# Side-chain replacements in a minibinder against helicase BlpT

Our target was helicase BlpT, from Streptococcus.

Target sequence: MEKTQIIQDVLALIQDLNRAFQADKVGTADEQRFQHNLTETTRILSEAKSVTNTELIAIEKFYRSTSFLVGLGDLRLSETSRQAWRAFDRYYYETIREELKLYGGSAIAQV

Starting binder: SVHREHISPELQATLRAVHDRFVEKALETARESGVPEAKVKNFLRKAEEALEIAKEAAKNLTDAQAILYLFDELRKLKREVFDN

In silico complex, binder last:
């Protein structure tokens, strides 16, 4: 799959997740961290003029930070928000992970 | 990475804590989503197995790598068991 398509697909998925999250949030600290992650990642992907490692790194950072908040942190997602998160998680596992393998792994993991 | 015959008690405790917290959060989700009891039981058994595998793998990893290894394996198991 081309990197441009990956960026478009991710942007659509995180926009769906953000819409679901806006309806459910109550303002906890971990929700604020998650909101920041959503906002920053959306900005980076929306402003991309060409597809570089910058966008893939941003996607990886968002995925890992959100996975931590959901799996170990105190972020609780409603059913609708969980469905949107699972859709992104599945896309990441099935598509983005494979693309990063072809690039020789994450630039963040190598630092 | 460098091999060690034993991992520290601190790392063992940290891996247990990661496993226990992840399972706690996963069980909350399972209750709210109505995940069948058989899938939950299967997940719990496999999560304990993943913890033991991670302790063994940690002999060839840094502490940070071992923690990430376990976390990634637990997320994979949750996806495989709960989402299908």
């Amino acid at each position: 799959m081309e990197k441009t398509q990956i960026i478009q697909d991710v942007l659509a998925l995180i926009q769906d997740l953000n819409r679901a999250f806006q309806a459910d949030k109550v303002g906890t600290a971990d929700e604020q961290r998650f909101q920041h992650n959503l906002t920053e990642t959306t900005r980076i992907l929306s402003e991309a003029k060409s597809v570089t490692n910058t966008e893939l790194i941003a996607i990886e950072k968002f995925y890992r930070s959100t996975s931590f908040l959901v799996g170990l942190g105190d972020l609780r997602l409603s059913e609708t928000s969980r469905q949107a998160w699972r859709a992104f998680d599945r896309y990441y596992y099935e598509t983005i992970r494979e693309e990063l393998k072809l690039y020789g792994g994450s630039a963040i993991a190598q630092v | 990475s460098v091999h060690r015959e034993h991992i520290s008690p601190e790392l063992q405790a940290t891996l247990r804590a990661v496993h226990d917290r992840f399972v706690e959060k996963a069980l909350e989700t399972a209750r709210e989503s109505g995940v069948p009891e058989a899938k939950v039981k299967n997940f719990l058994r496999k999560a304990e197995e993943a913890l033991e595998i991670a302790k063994e793998a940690a002999k060839n990893l840094t502490d940070a790598q071992a923690i990430l290894y376990l976390f990634d394996e637990l997320r994979k198991l949750k996806r495989e068991v709960f989402d299908n």

Every structure you will meet was computed, and the effect of each replacement was inferred from those predictions, not measured.

## 1. Lys76→Trp

We began on the binder's third helix, where Lys76 made no lasting contact with the target. What happened to predicted binding with Lys76→Trp was that it went down sharply. The variant could not be placed reliably on the target, and the contacts did not explain why. The starting design remained the running best.

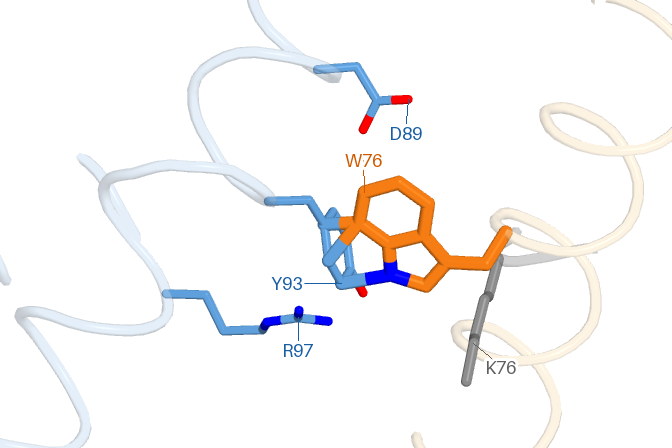
Lys76→Trp near target Asp89, Tyr93 and Arg97, with the old side chain gray, the new one orange and the target's residues blue. In every panel, a dashed line is a polar contact in that particular model; only those that persist from model to model count as bonds in the text.

## 2. Arg75→Ser

Next door, binder Arg75 hydrogen-bonded to target Tyr63, rested against it and Ser67, and sat near the target's positive Arg64. When you put Arg75→Ser into the binder, predicted affinity roughly held. Serine kept no regular contact, so perhaps relief from repulsion offset what was lost. The running best retained arginine.

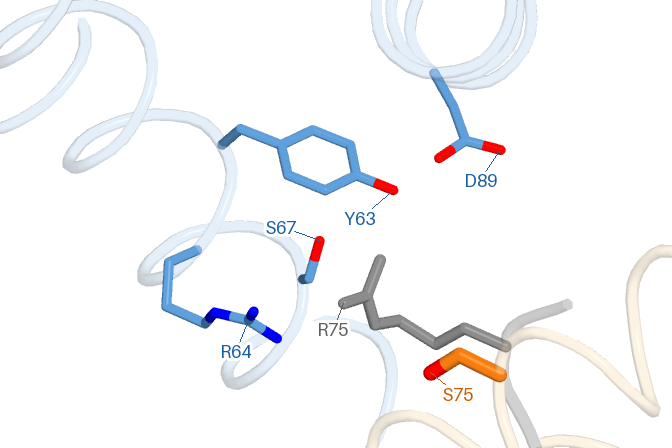
Arg75→Ser with target Tyr63, Arg64, Ser67 and Asp89.

## 3. Phe22→Met

Over on the binder's first helix, Phe22 lay against target Gly71 and Leu72. Phe22→Met was expected to weaken binding greatly. No dependable arrangement emerged. Glycine leaves its backbone exposed, and a flat ring probably covered that surface better than a flexible chain could.

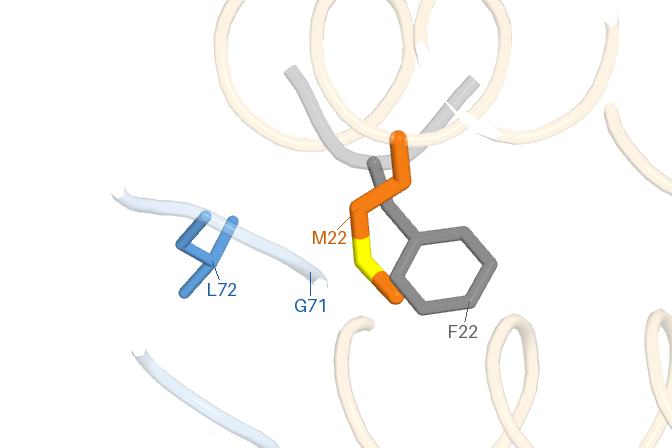
Phe22→Met with target Gly71 and Leu72.

## 4. Arg21→Thr

Binder Arg21 hydrogen-bonded to the backbone of target Leu72 and Gly73, leaned on Leu72 and formed a salt bridge with Asp74. If the binder underwent Arg21→Thr, its complex was predicted to form far less readily. Its position became uncertain, plausibly because threonine lacked both the reach and the charge for those contacts.

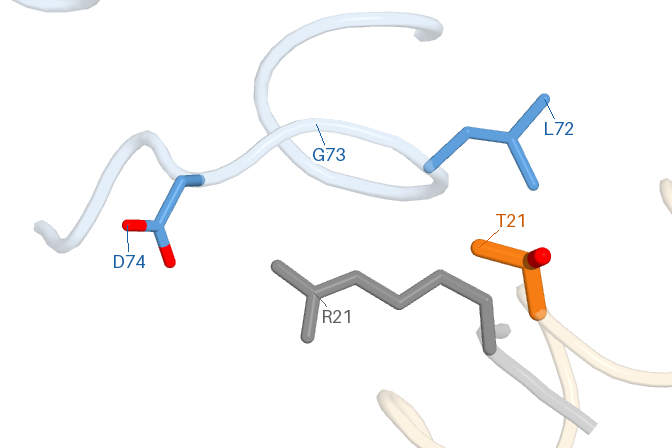
Arg21→Thr with target Leu72, Gly73 and Asp74.

## 5. Phe22→Asn

Back at binder Phe22, a small amide replaced the ring covering target Gly71 and Leu72. The modelled interaction of the Phe22→Asn variant lost much of its strength against the running best. There was no trustworthy complex to inspect, but asparagine was probably too small and polar for this patch.

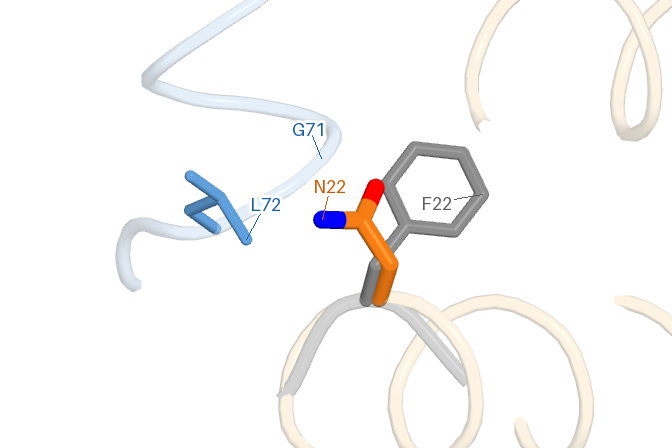
Phe22→Asn, overlaid on the earlier pose, with target Gly71 and Leu72.

## 6. Arg79→Trp

On the third helix, binder Arg79 hydrogen-bonded to target Tyr63, paired with Asp89 and touched Tyr93. Predicted affinity for the Arg79→Trp variant went down. Tryptophan lay against target Arg90 instead, while binder Lys76 picked up Tyr93. Binder Lys25 also lost its hydrogen bond to target Val70, and binder Asp72 its salt bridge to target Arg64. The new packing apparently could not repay the lost polar contacts.

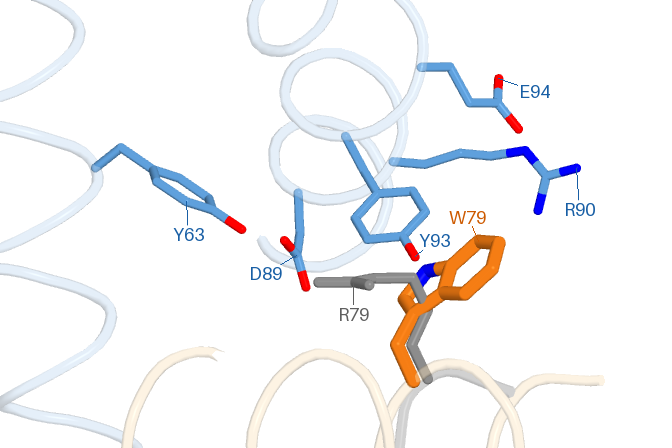
Arg79→Trp with target Tyr63, Asp89, Arg90 and Tyr93.

## 7. Arg21→Leu

Could a hydrophobic side chain stand in for binder Arg21, which engaged target Leu72, Gly73 and Asp74? What happened to computed binding with Arg21→Leu was that it fell steeply. The binder found no convincing placement. Together with threonine, this suggested that arginine's charge and backbone hydrogen bonds mattered beyond its packing.

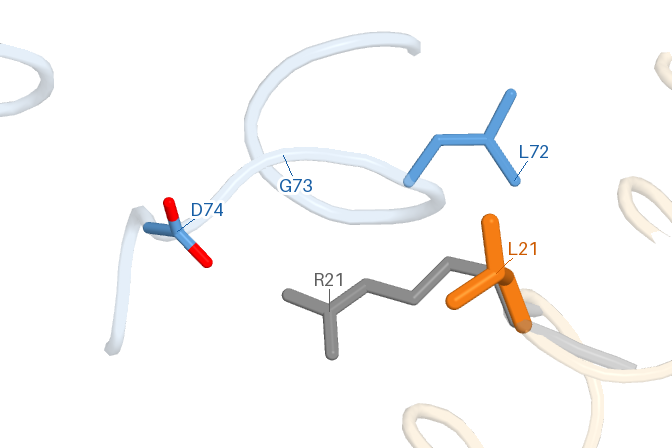
Arg21→Leu, overlaid on the earlier pose, with target Leu72, Gly73 and Asp74.

## 8. Lys25→Asn

One turn along the first helix, binder Lys25 touched target Gly71 and hydrogen-bonded to the backbone of Val70, Gly73 and Leu75. When you put Lys25→Asn into the binder, predicted affinity fell a long way. No clear binding geometry remained. A target helix ended here, and the exposed carbonyls at such ends welcome positive charge, which short, neutral asparagine could not offer; that was the likely cause.

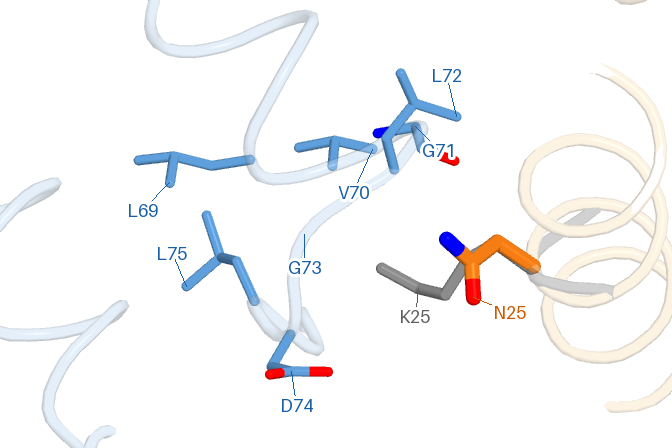
Lys25→Asn, overlaid on the earlier pose, with target Leu69 through Leu75.

## 9. Phe71→Ser

From the third helix, binder Phe71 nestled against target Ser67, Phe68 and Leu72. Phe71→Ser was expected to weaken binding. The binder docked differently, with serine touching target Gly71 and hydrogen-bonding to its backbone. The ring had probably helped hold the original orientation.

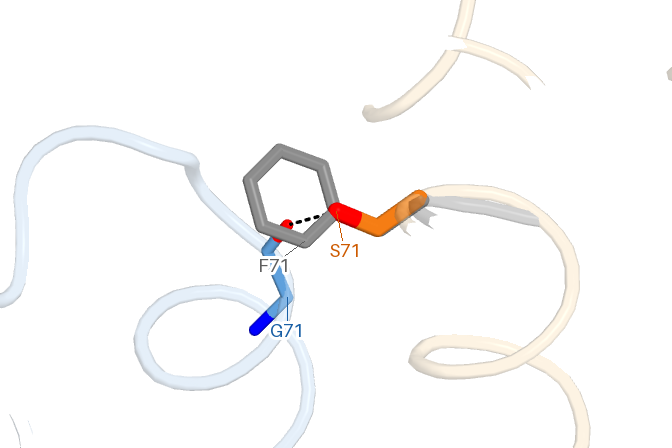
Phe71→Ser with target Gly71, the old binder overlaid on the variant's pose.

## 10. Phe22→Leu

Here binder Phe22, over target Gly71 and Leu72, gave way to a branched hydrophobic residue. With Phe22→Leu, the complex was predicted to form much less readily. It had no well-defined structure, hinting that the ring's shape mattered as well as its greasiness.

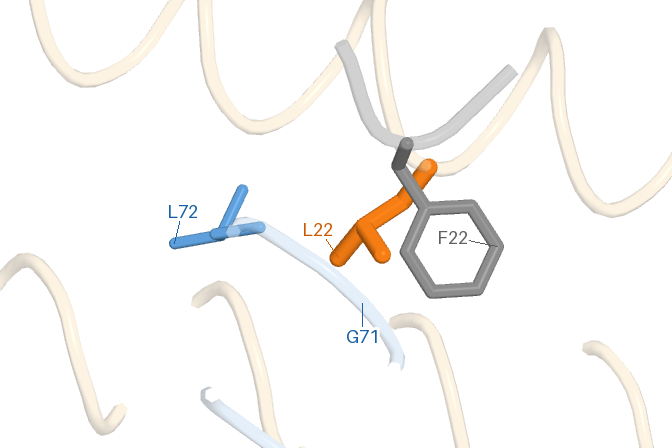
Phe22→Leu with target Gly71 and Leu72.

## 11. Lys25→Arg

This replacement preserved the charge of binder Lys25, which bonded to the target backbone at Val70, Gly73 and Leu75. The modelled interaction of the Lys25→Arg variant gained strength over the running best. Arginine kept those bonds and the contact with Gly71, although it and binder Arg21 now lay near positive target Arg76, which lost its salt bridge to binder Glu32. Its broad guanidinium group may have fitted the carbonyls better. This variant became the running best.

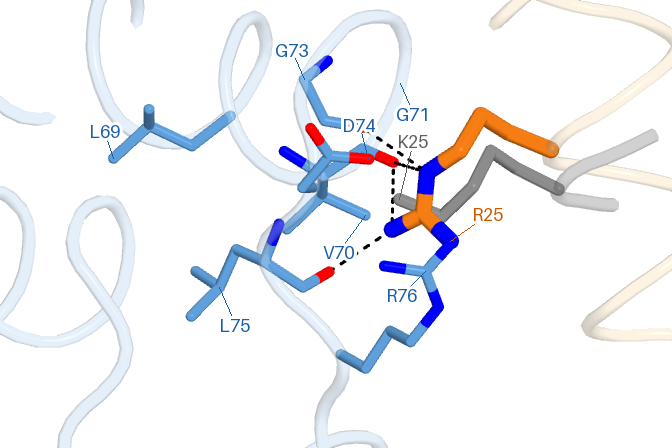
Lys25→Arg with target Val70, Gly71, Gly73, Leu75 and Arg76.

## 12. Asp83→Gln

Near the end of the third helix, binder Asp83 formed a salt bridge with target Arg86. Predicted affinity for the Asp83→Gln variant went down sharply. The binder could not be positioned with confidence, suggesting that the charge pair had secured this end of the interface.

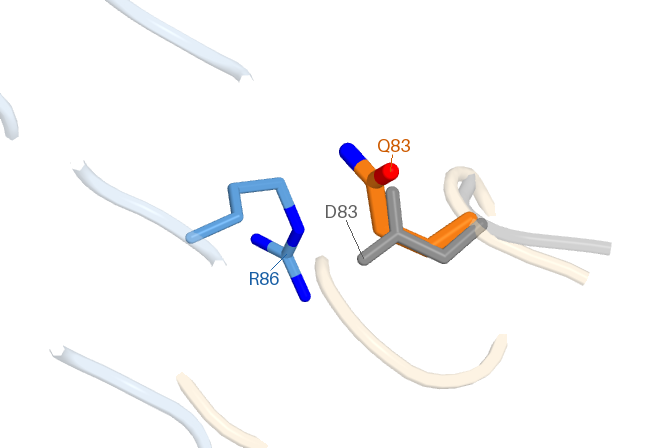
Asp83→Gln, overlaid on the earlier pose, with target Arg86.

## 13. Phe71→Tyr

Next came a single hydroxyl, added to binder Phe71 where it met target Ser67, Phe68 and Leu72. What happened to predicted binding with Phe71→Tyr was that it dropped heavily. No reliable complex emerged. Perhaps the hydroxyl found neither room nor a hydrogen-bonding partner.

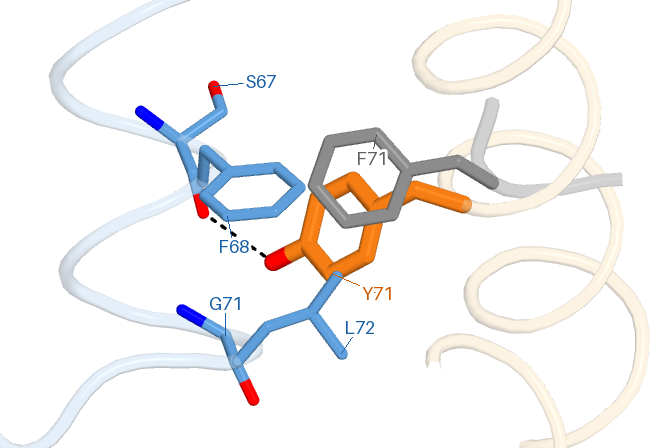
Phe71→Tyr with target Ser67, Phe68, Gly71 and Leu72.

## 14. Ser33→Glu

In the running best, Ser33, late in the first helix, hydrogen-bonded to target Arg82. When you put Ser33→Glu into the binder, predicted affinity rose. Glutamate lay along target Arg82 and formed salt bridges with it and Arg86, so its length and negative charge probably suited this basic patch. The variant became the running best, carrying Arg25 with it.

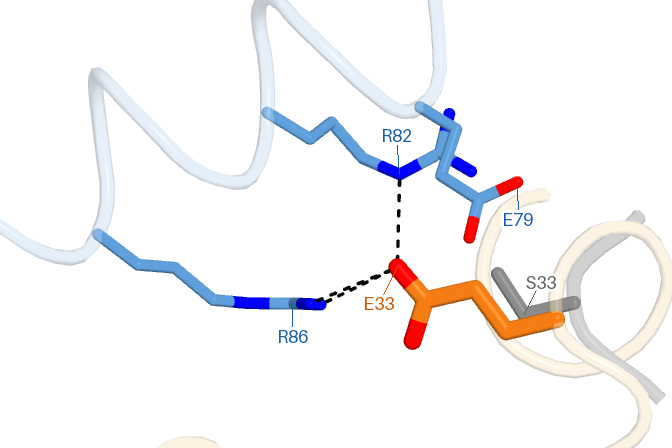
Ser33→Glu with target Glu79, Arg82 and Arg86.

## 15. Phe22→Thr

Binder Phe22 still covered target Gly71 and Leu72. Phe22→Thr was expected to weaken binding severely. As with methionine, asparagine and leucine, the placement was uncertain, and the simplest reading was that none could replace the aromatic face.

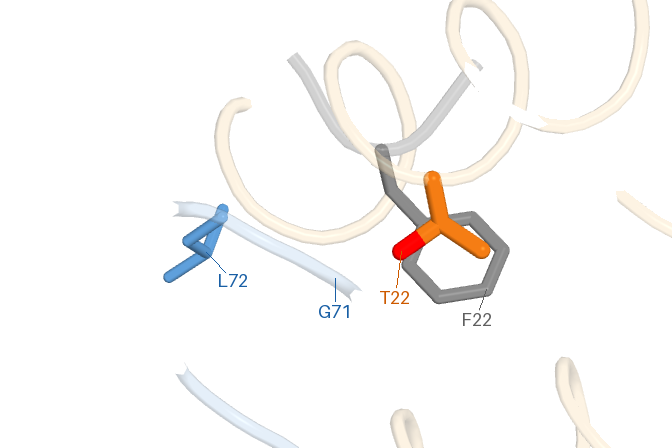
Phe22→Thr with target Gly71 and Leu72.

## 16. Phe71→Leu

What about leucine in place of binder Phe71, against target Ser67, Phe68 and Leu72? If the binder underwent Phe71→Leu, its complex was predicted to form far less readily. Leucine reached only Leu72, while binder Lys76 gained a contact with target Tyr93. Taken with serine and tyrosine, this pointed to a site suited to a full, nonpolar ring.

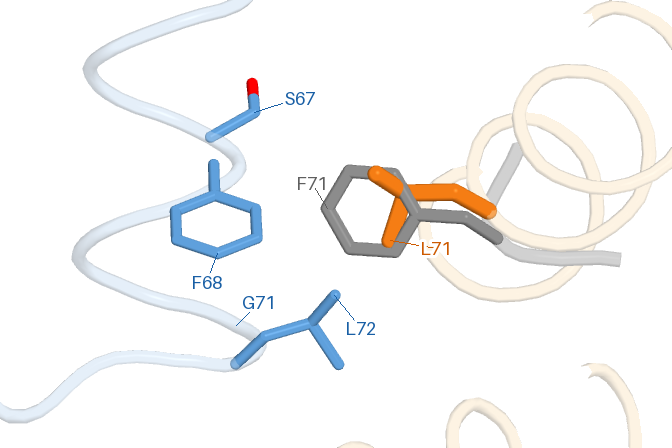
Phe71→Leu with target Ser67, Phe68, Gly71 and Leu72.

## 17. Glu32→Ile

On the first helix, binder Glu32 made a salt bridge with target Arg82. The computed interaction of the Glu32→Ile variant kept about the strength of the running best. Isoleucine only grazed Arg82, but binder Glu33 may have been partner enough for that arginine. The replacement was not carried forward.

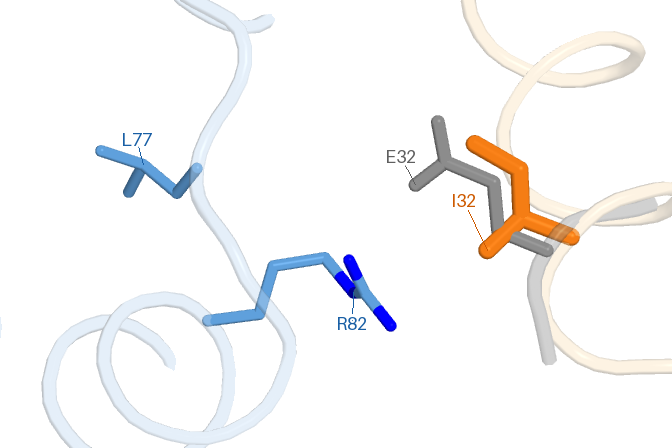
Glu32→Ile with target Leu77 and Arg82.

## 18. Glu33→Ala

Its neighbor, binder Glu33, bridged target Arg82 and Arg86. Predicted affinity for the Glu33→Ala variant went down steeply. Alanine merely brushed Arg82. It offered neither glutamate's salt bridges nor serine's hydrogen bond, which probably accounted for the loss.

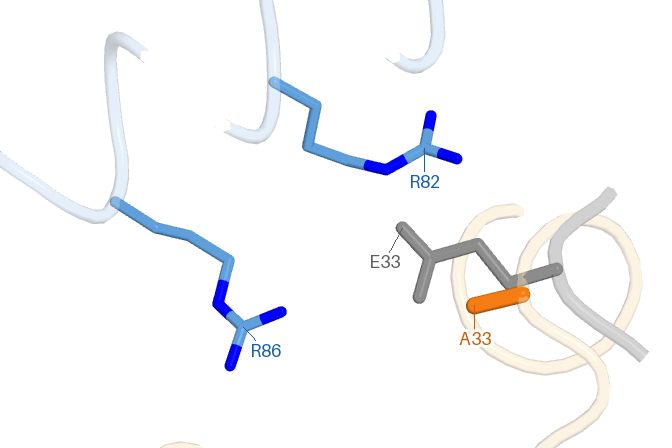
Glu33→Ala with target Arg82 and Arg86.

## 19. Gln65→Arg

Early in the third helix, binder Gln65 touched the target's terminal Val111. What happened to predicted binding with Gln65→Arg was that it more or less stayed put. Arginine found no consistent partner, so this peripheral contact seemed to contribute little. The running best kept glutamine.

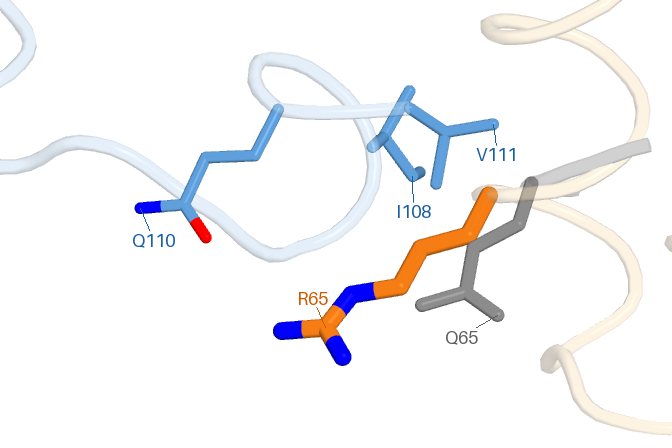
Gln65→Arg with target Ile108, Gln110 and Val111.

## What the predictions favored

The best design overall carried Lys25→Arg and Ser33→Glu, and its predicted binding ranked far above that of the start.

Final binder: SVHREHISPELQATLRAVHDRFVERALETAREEGVPEAKVKNFLRKAEEALEIAKEAAKNLTDAQAILYLFDELRKLKREVFDN

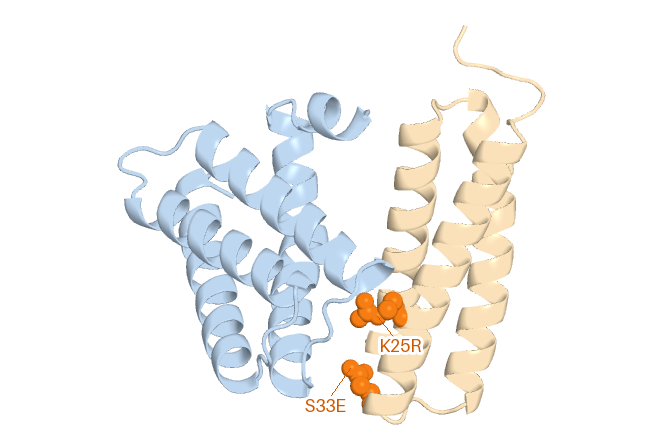
The final complex, with the target pale blue, the binder pale orange, and binder Arg25 and Glu33 as orange spheres.

So what did this target want? First, the predictions favored phenylalanine at binder positions 22 and 71, around target Leu72. Every alternative tried at either position fared worse, even tyrosine at 71.

Second, they favored long, positive hydrogen-bond donors where the target helix ran into a loop: binder Arg21 for the target backbone and Asp74, and binder Arg25, ahead of lysine, for the backbone from Leu69 to Leu75.

Third, they favored complementary charges farther along, with binder Glu33 facing target Arg82 and Arg86, binder Asp83 facing target Arg86, and binder Arg79 facing target Asp89.

Binder positions 32, 65 and 75 each tolerated the one replacement tried. What the predictions argued against was altering either phenylalanine, neutralizing those key charges, or placing tryptophan at binder position 76 or 79.